The target is type III pantothenate kinase from Nitrosomonas eutropha.

Target sequence: MNVSSFLLAIDSGNTAIKWGLHTGDQWLVRGSALQSERMVLKQAWALLPAPPASVLISNVAGLQAADDLTALLKPWYVQPHWITASASQCGVTSRYTKPEQLGCDRWAALIAAWYRVQRACLVVDVGTAMTVDTLSSTGEFLGGIIVPGPDAMKQALAGCAGTLAAPVSSCFQNFPVNTENALYSGMIQALSGALERMYRLLSSYSEKQTLTEVIMTGGGAALLAQHIHIPHRIVDSLVLEGLAIIAKSGNFDYNKK

Starting binder, the first baseline: SKDRSYLIRFEAENREAAERLAAALVKRFGLSADSRRYTLEGPDGKITMRVNGNSIEVRIFER

Here is the predicted structure of the unmutated complex.
């Protein structure tokens, strides 16, 4: 194991950085860090069995995060590839009027979802924001929505209400009868409602009786999944999967040279 | 100088993958096993490692 062919895939989100070392066939190891605690990555990556041969990054956390990641990668003398959304890649096409405006994390997730299902698919990421993106039965990204994620919704109401910043014991109720449960249930109803409404829109856009897949990812996916009544699957590392697919497509092209 | 310590966790795909990663780390860093603990001590610090299911915990003490 003296020469590494490993890919280091990095999903630099607004709150957390997720990463994985991929052998070309499987994930050897994955990890994560808060954006505020990037030093953990220095220690974690110093312990990898070998430097990666390639690095792919989806960064939506701004220029300071990009600069910090570049510095963390410098000792390996490997040039990172920074993913951007395009009009067409890996079987997915985009309807965005300016394709590059789509977050690269959403683009990578769409690519992973398409490769998993090859069917009309709702791609839901429940993280700092919740995004609900639509893939047609032909792999066309039709568009999507962005709403505040669970924690952002709670923080927004704390800012408006002042003293509701940290309710620690809330539960979901169909018809909540106290303020704590009304806030908690309202957040869940808003997120699940948006998801289910977008599911119906995509299903209506698709051929009659055609099954529409739902793939959910992000830290809030498991919570939200308890409150939806449509078939779905949860994939924890969907963005990283998309990065691995993009990398393999590039490696295939180089091998044809 | 001021001592620093770090706790690092890796998450492998399964237990078998975690054990393979741990074996590679043992080899790379020359860790010694004593009663199912993995350590390296030297003038510049100490490394300890433990495998827990799919996870690997590494503690680093730097001088």
């Amino acid at each position: 194991m003296n020469v590494s062919s490993f890919l280091l895939a990095i999903d630099s989100g607004n709150t957390a950085i997720k990463w994985g070392l991929h052998t070309g066939d499987q994930w050897l190891v994955r990890g994560s860090a808060l954006q505020s605690e990037r030093m953990v990555l220095k220690q974690a990556w110093a312990l990898l069995p070998a430097p990666p041969a390639s690095v792919l990054i989806s960064n939506v956390a701004g220029l300071q995060a990009a600069d910090d990641l570049t510095a963390l990668l410098k000792p390996w003398y490997v040039q990172p590839h920074w993913i951007t959304a395009s009009a067409s890649q890996c079987g997915v096409t985009s309807r965005y009027t300016k394709p590059e405006q789509l977050g690269c994390d959403r683009w990578a997730a769409l690519i992973a979802a398409w490769y998993r299902v090859q069917r009309a698919c709702l791609v839901v990421d429940v993280g700092t924001a919740m995004t609900v993106d639509t893939l047609s039965s032909t792999g066309e990204f039709l568009g999507g929505i962005i709403v505040p994620g669970p924690d952002a919704m709670k923080q927004a109401l704390a800012g408006c209400a002042g003293t509701l910043a940290a309710p620690v014991s809330s539960c979901f109720q169909n018809f909540p009868v106290n303020t704590e449960n009304a806030l908690y249930s309202g957040m869940i109803q808003a997120l699940s409602g948006a998801l289910e409404r977008m599911y119906r829109l995509l299903s209506s856009y698709s051929e009659k009786q055609t099954l529409t897949e739902v793939i959910m990812t992000g830290g809030g996916a498991a919570l939200l999944a308890q409150h939806i009544h449509i078939p779905h699957r949860i994939v924890d590392s969907l963005v990283l999967e998309g990065l691995a697919i993009i990398a393999k497509s590039g490696n295939f092209d180089y091998n044809k040279k | 100088s001021k001592d620093r310590s770090y706790l690092i966790r890796f998450e492998a795909e399964n237990r078998e993958a975690a054990e393979r990663l741990a074996a590679a780390l043992v080899k790379r860093f020359g860790l010694s096993a004593d009663s199912r603990r993995y350590t390296l001590e030297g003038p510049d610090g100490k490394i300890t490692m433990r495998v827990n299911g799919n996870s690997i915990e590494v503690r680093i003490f730097e001088r």

Every structure described here, and every judgment about binding, came from a computer model's predictions and not from a laboratory measurement.

The first trial's edit was glutamate 11 to proline, in the binder's first strand, and it was predicted to weaken binding. In the baseline, Glu11 joined the target through its backbone, forming a backbone-to-backbone hydrogen bond with the target's Arg30. With Pro11 the model no longer placed this part of the interface with confidence. A likely reason is that proline has no backbone N-H and fits poorly into a paired strand, whatever its side chain might offer. The edit was dropped, and Glu11 stayed.

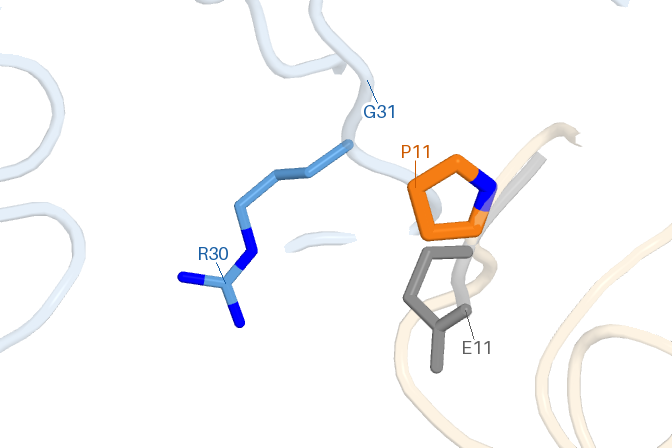
Glutamate 11 to proline, with the variant laid onto the earlier design's pose: the old side chain is gray, the new one orange, and the target's Arg30 and Gly31 blue. Throughout, dashed lines are the polar contacts of just the one model drawn; the text follows the consensus of the predictions, so the two can differ.

The next trial placed a proline two residues further on, with the edit glutamate 13 to proline. Predicted affinity increased by a large margin, and Pro13 joined the baseline. This position lies in a loop just after the first strand. Glu13 had only grazed the target's Gln26, Trp27 and Leu28, and Pro13 touched Trp27 and Leu28 just as lightly. Elsewhere, the binder's Ile60 gained a contact with the target's Gln43. The direct contacts are too slight to account for so large a gain, but swapping a charged side chain for a nonpolar one beside tryptophan and leucine probably contributed.

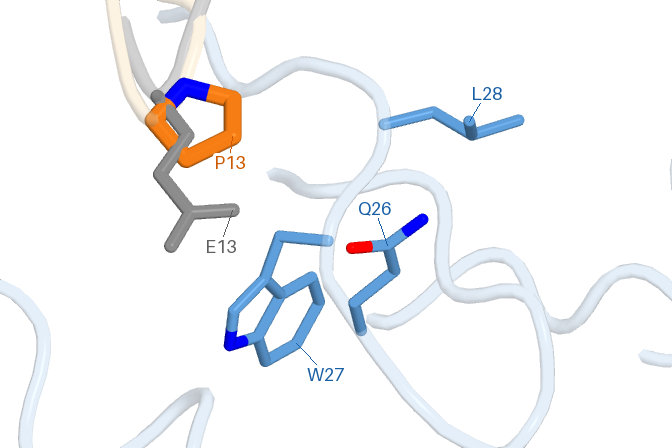
Glutamate 13 to proline, beside the target's Gln26, Trp27 and Leu28.

In the third trial the edit was glycine 45 to lysine, in the binder's fourth strand. It was computed to be favorable, a plain gain, and Lys45 was carried forward. Neither the glycine nor the lysine had a lasting contact with the target, so the interface does not explain the result. An effect within the binder itself is possible, but nothing in the modelled contacts shows one.

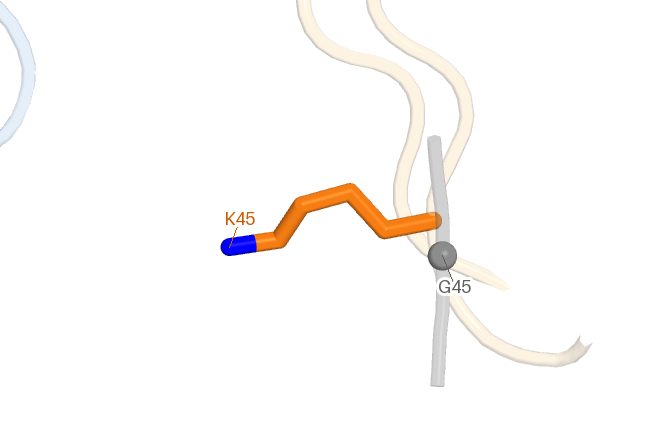
Glycine 45 to lysine, with no target residue close enough to be drawn.

The fourth trial paired two edits, phenylalanine 10 to isoleucine and isoleucine 60 to phenylalanine, which moved the aromatic ring from the first strand to the fifth. Together they were expected to make a weaker binder, so the baseline kept Phe10 and Ile60. Phe10 had been in contact with the target's Trp19, Val29, Ala44 and Leu47; Ile10 kept all of these but Ala44. Phe60 still reached Gln43, as Ile60 had. Two other binder contacts disappeared, Tyr6 with Gln43 and Leu21 with Val29. The smaller, non-aromatic side chain at position 10 may have filled its site less well, but the trial cannot separate the two edits.

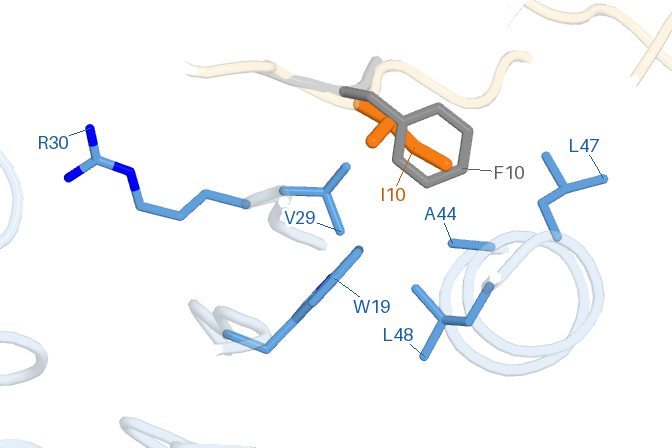
Phenylalanine 10 to isoleucine, near the target's Trp19, Val29, Arg30, Ala44, Leu47 and Leu48.

The fifth trial enlarged a side chain on the binder's first helix, with the edit alanine 17 to leucine. It was expected to hurt, and Ala17 was kept. The alanine had no settled contact with the target, while Leu17 brushed against the target's Gln26, Trp27 and Leu28. More nonpolar surface near a tryptophan might be expected to help, so the contacts do not explain the loss. They show only that a new, light touch was not enough to bring a gain.

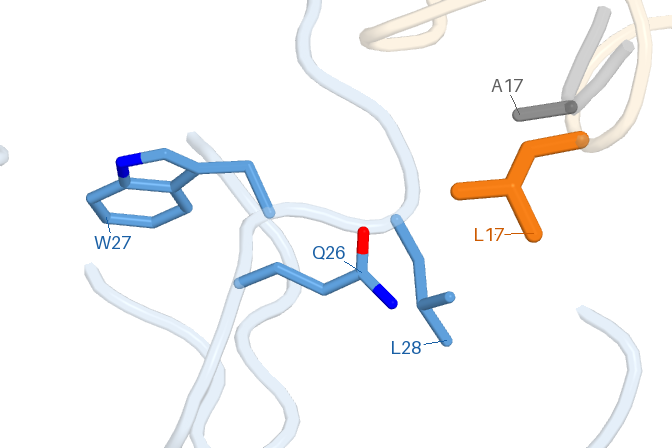
Alanine 17 to leucine, near the target's Gln26, Trp27 and Leu28.

Two edits came together in the sixth trial: alanine 33 to lysine in the second strand and threonine 39 to isoleucine in the third. The pair was predicted to strengthen binding, and both entered the baseline. Neither position held a steady contact with the target before or after. The gain therefore has no visible source at the interface, and it cannot be assigned to either edit alone.

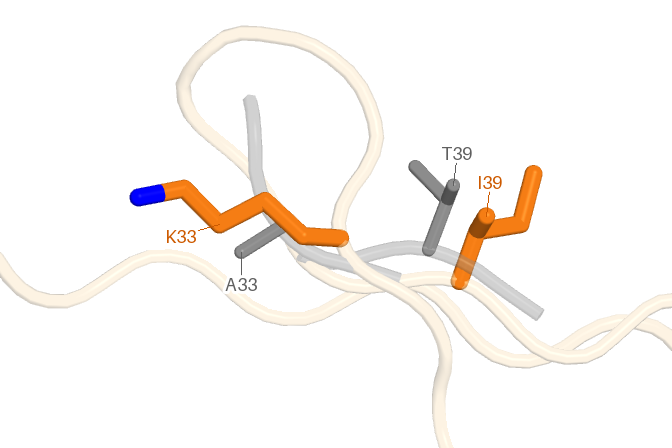
Alanine 33 to lysine and threonine 39 to isoleucine, with no target residue close enough to be drawn.

The seventh trial changed two neighbors in the first strand, arginine 9 to glutamine and phenylalanine 10 to serine. Predicted affinity decreased sharply, and the baseline was left alone. Arg9 had made light contact with the target's Arg30, Gly31 and Ser32, while Phe10 sat against Trp19, Val29, Ala44 and Leu47. With both edits in place, the model could not position either residue reliably against the target. Serine is small and polar, a poor substitute for an aromatic ring among nonpolar neighbors, which probably accounts for part of the loss. How much Gln9 added is unknown.

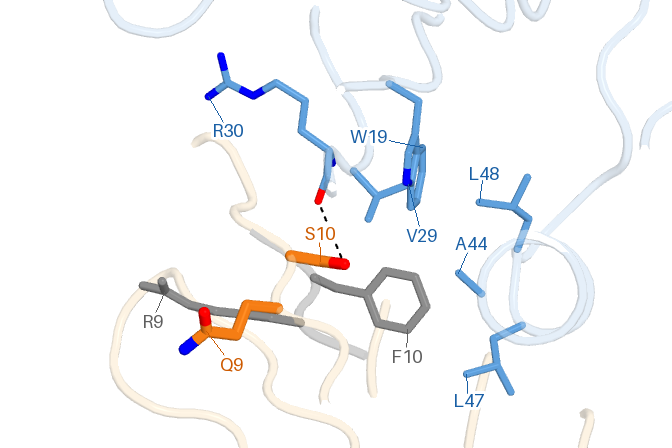
Arginine 9 to glutamine and phenylalanine 10 to serine, near the target's Trp19, Val29, Arg30, Ala44, Leu47 and Leu48.

The eighth trial's edit, arginine 28 to lysine, kept the positive charge near the end of the first helix but changed the group carrying it. The variant was computed to be unfavorable, so Arg28 remained. The arginine side chain had hydrogen-bonded to the backbone of two target residues, Ala46 and Leu48; Lys28 kept only the bond to Leu48. The binder's Leu21 also gained a contact with the target's Pro49, which did not make up the difference. Arginine's larger hydrogen-bonding group probably suits this stretch of exposed backbone better than lysine's single amine.

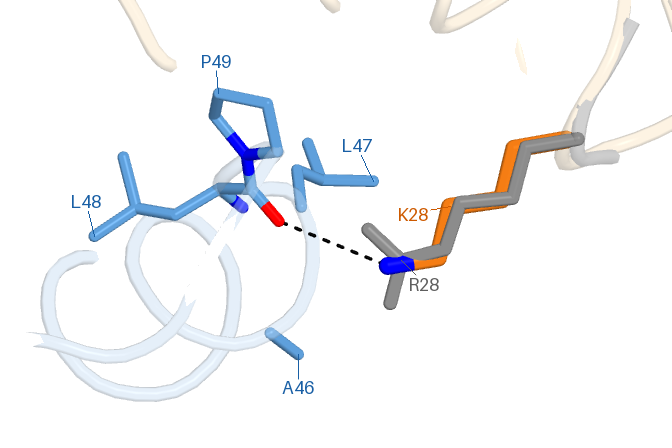
Arginine 28 to lysine, near the target's Ala46, Leu47, Leu48 and Pro49.

In the ninth trial, leucine 21 to valine on the first helix left predicted affinity essentially unchanged, and the baseline kept its leucine. Leu21 had rested against the target's Val29. Val21 held that contact and added one with Leu28. Both side chains are nonpolar and similar in size, which fits the small effect.

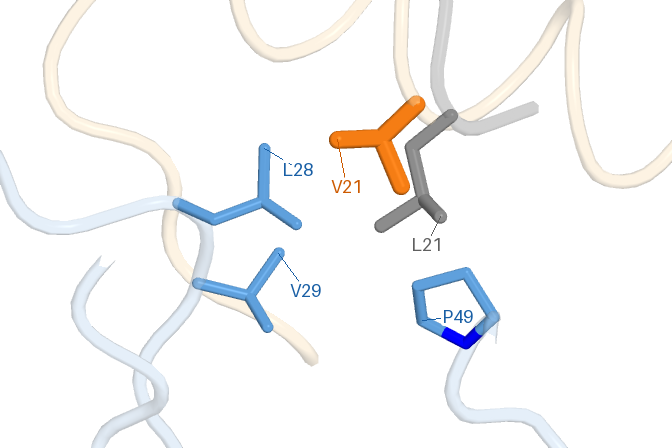
Leucine 21 to valine, near the target's Leu28, Val29 and Pro49.

The tenth trial tested serine 32 to threonine in the binder's second strand. It was expected neither to help nor to hurt, and the serine stayed. Neither side chain had a lasting contact with the target, and the two differ by a single methyl group, so a flat result is unsurprising.

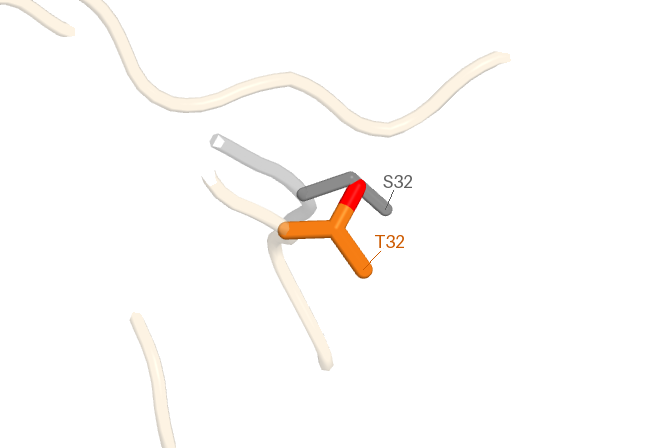
Serine 32 to threonine, with no target residue close enough to be drawn.

With valine 58 to leucine, the eleventh trial's edit, the design was expected to be a weaker binder, and Val58 was retained. This fifth-strand residue had sat firmly against the target's Leu47, whereas Leu58 met it only lightly. The chemistry was nonpolar in both cases, so size is the likelier issue: the longer side chain seems to have fitted less well than the compact valine.

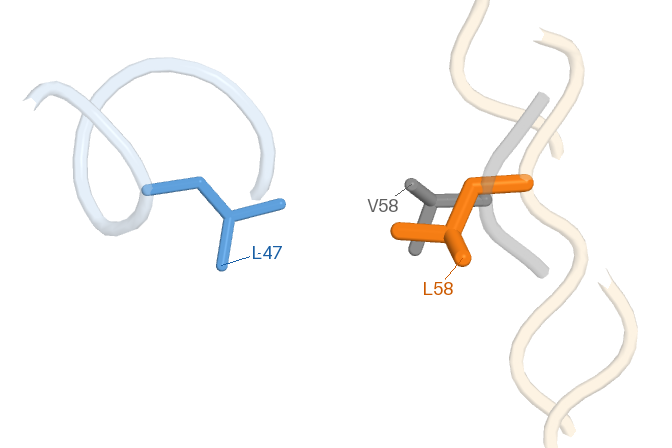
Valine 58 to leucine, beside the target's Leu47.

The twelfth trial made the edit glutamate 62 to isoleucine, near the end of the fifth strand. Predicted affinity held level, and Glu62 stayed in the baseline. Glu62 had touched the target's Gln43 only slightly, and Ile62 lost even that. A contact so slight was probably contributing little.

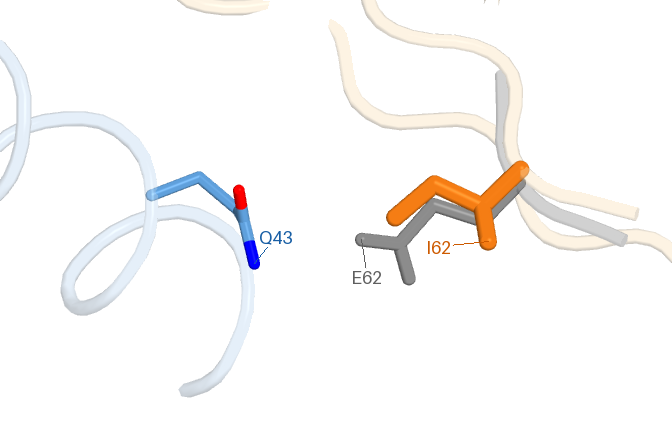
Glutamate 62 to isoleucine, near the target's Gln43.

The thirteenth trial returned to the first helix with two edits, leucine 21 to phenylalanine and leucine 25 to valine. The combination was expected to help, and both were carried forward. Leu21 had met only the target's Val29; Phe21 reached Val29, Leu48 and Pro49. At position 25 the contact with Leu47 became lighter as the side chain shrank. The broader nonpolar contact of the phenylalanine is the likelier source of the gain, but neither edit was tested alone, so Val25 may also have mattered, perhaps by making room.

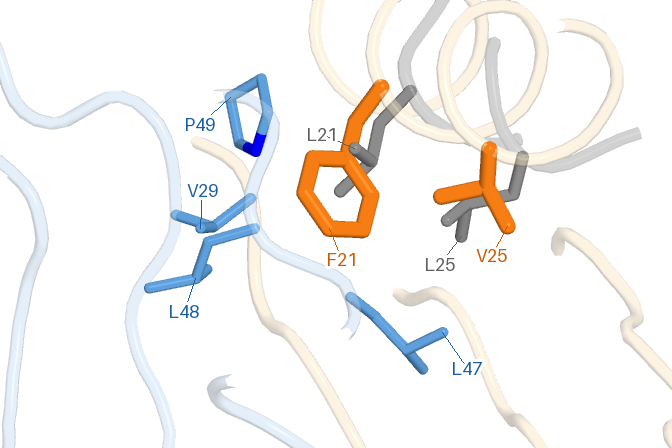
Leucine 21 to phenylalanine and leucine 25 to valine, near the target's Val29, Leu47, Leu48 and Pro49.

The fourteenth trial repeated an earlier edit, alanine 17 to leucine, on the updated baseline. This time it was predicted to make no real difference, and Ala17 stayed. Leu17 again only skimmed the target's Gln26, Trp27 and Leu28. The earlier loss had therefore depended on the rest of the binder, though the contacts do not show how.

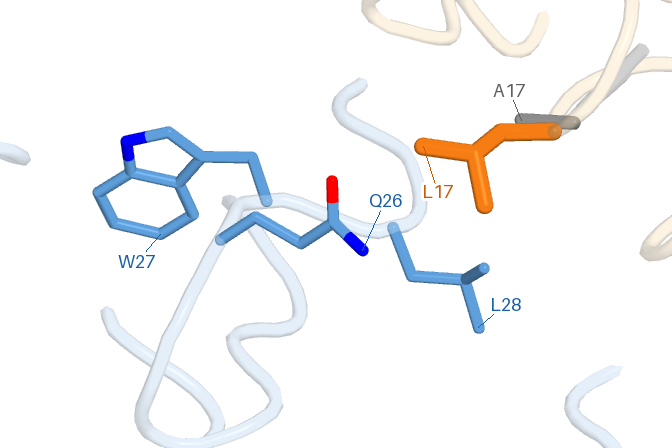
Alanine 17 to leucine on the updated baseline, near the target's Gln26, Trp27 and Leu28.

In the fifteenth trial, arginine 4 to lysine, in the loop before the first strand, was computed to be neutral, and the arginine was kept. Neither residue had a steady contact with the target, and the positive charge was preserved. The binder's Phe21 lost its contact with the target's Pro49 in this model, without a noticeable cost.

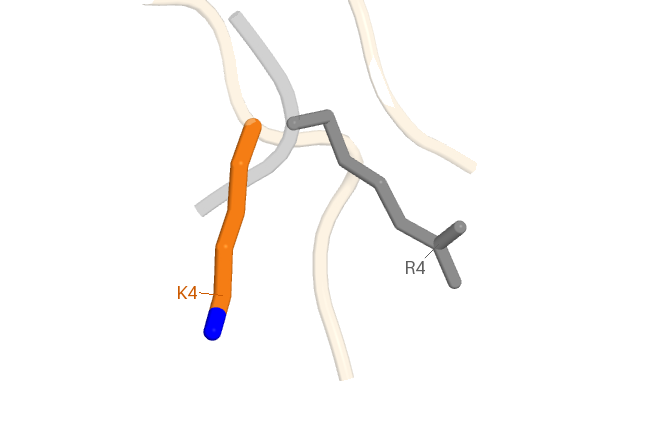
Arginine 4 to lysine, with no target residue close enough to be drawn.

The sixteenth trial's edit was isoleucine 60 to arginine, in the fifth strand. It was predicted to weaken binding, and Ile60 stayed. On contacts alone the arginine looked richer: Ile60 had only rested against the target's Gln43, while Arg60 hydrogen-bonded to Gln43 and also lay against Leu47. A plausible reason is that placing a charged group against nonpolar Leu47 cost more than the new hydrogen bond returned.

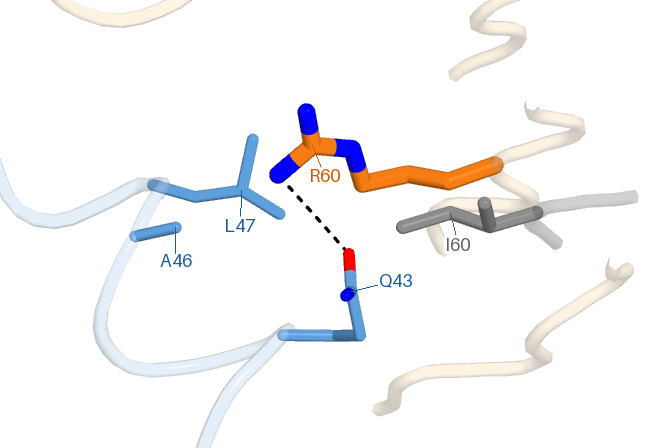
Isoleucine 60 to arginine, near the target's Gln43, Ala46 and Leu47.

The seventeenth trial made the edit threonine 48 to isoleucine in the fourth strand. Predicted affinity barely moved, and the threonine was kept. Neither side chain had a settled contact with the target, so there was little at the interface for the edit to change.

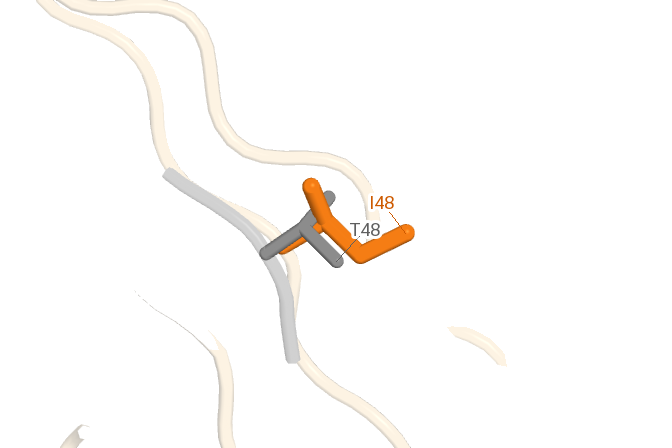
Threonine 48 to isoleucine, with no target residue close enough to be drawn.

The overall best was the design from the thirteenth trial, carrying Pro13, Phe21, Val25, Lys33, Ile39 and Lys45, and it was predicted to bind far more strongly than the starting binder: SKDRSYLIRFEAPNREAAERFAAAVVKRFGLSKDSRRYILEGPDKKITMRVNGNSIEVRIFER

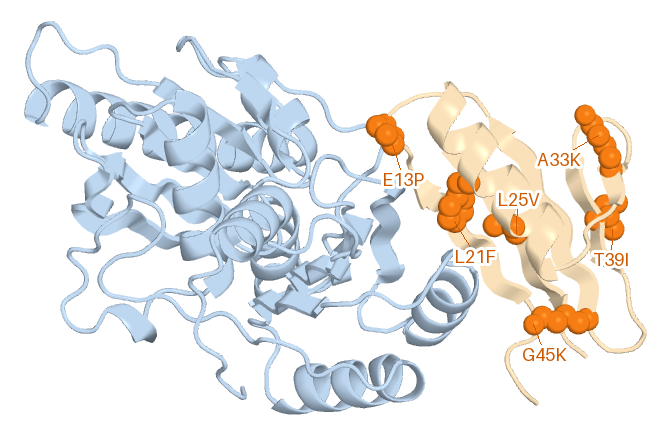
The whole complex, with the target pale blue, the binder pale orange, and the side chains that differ from the start shown as orange spheres.

For this target, the predictions favored a binder that lays a strand beside Arg30 and covers the nonpolar surface around it. At position 11 the backbone matters, since it pairs with the target's Arg30, and proline should be avoided there. Position 10 appears to want a large aromatic side chain against the target's Trp19, Val29, Ala44 and Leu47. Both replacements came with a second edit, but serine accompanied a much larger loss than isoleucine. Tyr6, Ile8 and Phe29 also line the modelled interface, against Met39, Val40, Gln43, Ala44 and Leu47, but they were never varied.

Around that core, proline suited position 13, where it rests against the target's Trp27 in the best design. Position 21 accepted leucine or valine about equally, and phenylalanine, which reaches Leu48 and Pro49, came with a gain shared with Val25. Position 28 favored arginine, whose side chain bonds to the backbone of Leu48, over lysine. Position 58 favored compact valine against Leu47. At position 60, isoleucine is the safer choice: arginine was unfavorable, and phenylalanine was tried only alongside the change at position 10.

Away from the target, Lys45 was favorable, as was the pair Lys33 and Ile39, for reasons the contacts do not reveal. Single edits at positions 4, 32, 48 and 62 changed little, so these are lower priorities. Above all, adding contacts was no guarantee of a gain, as Leu17 and Arg60 showed. The predictions favored side chains matched to their neighbors in size and polarity over those that simply touched more of the target.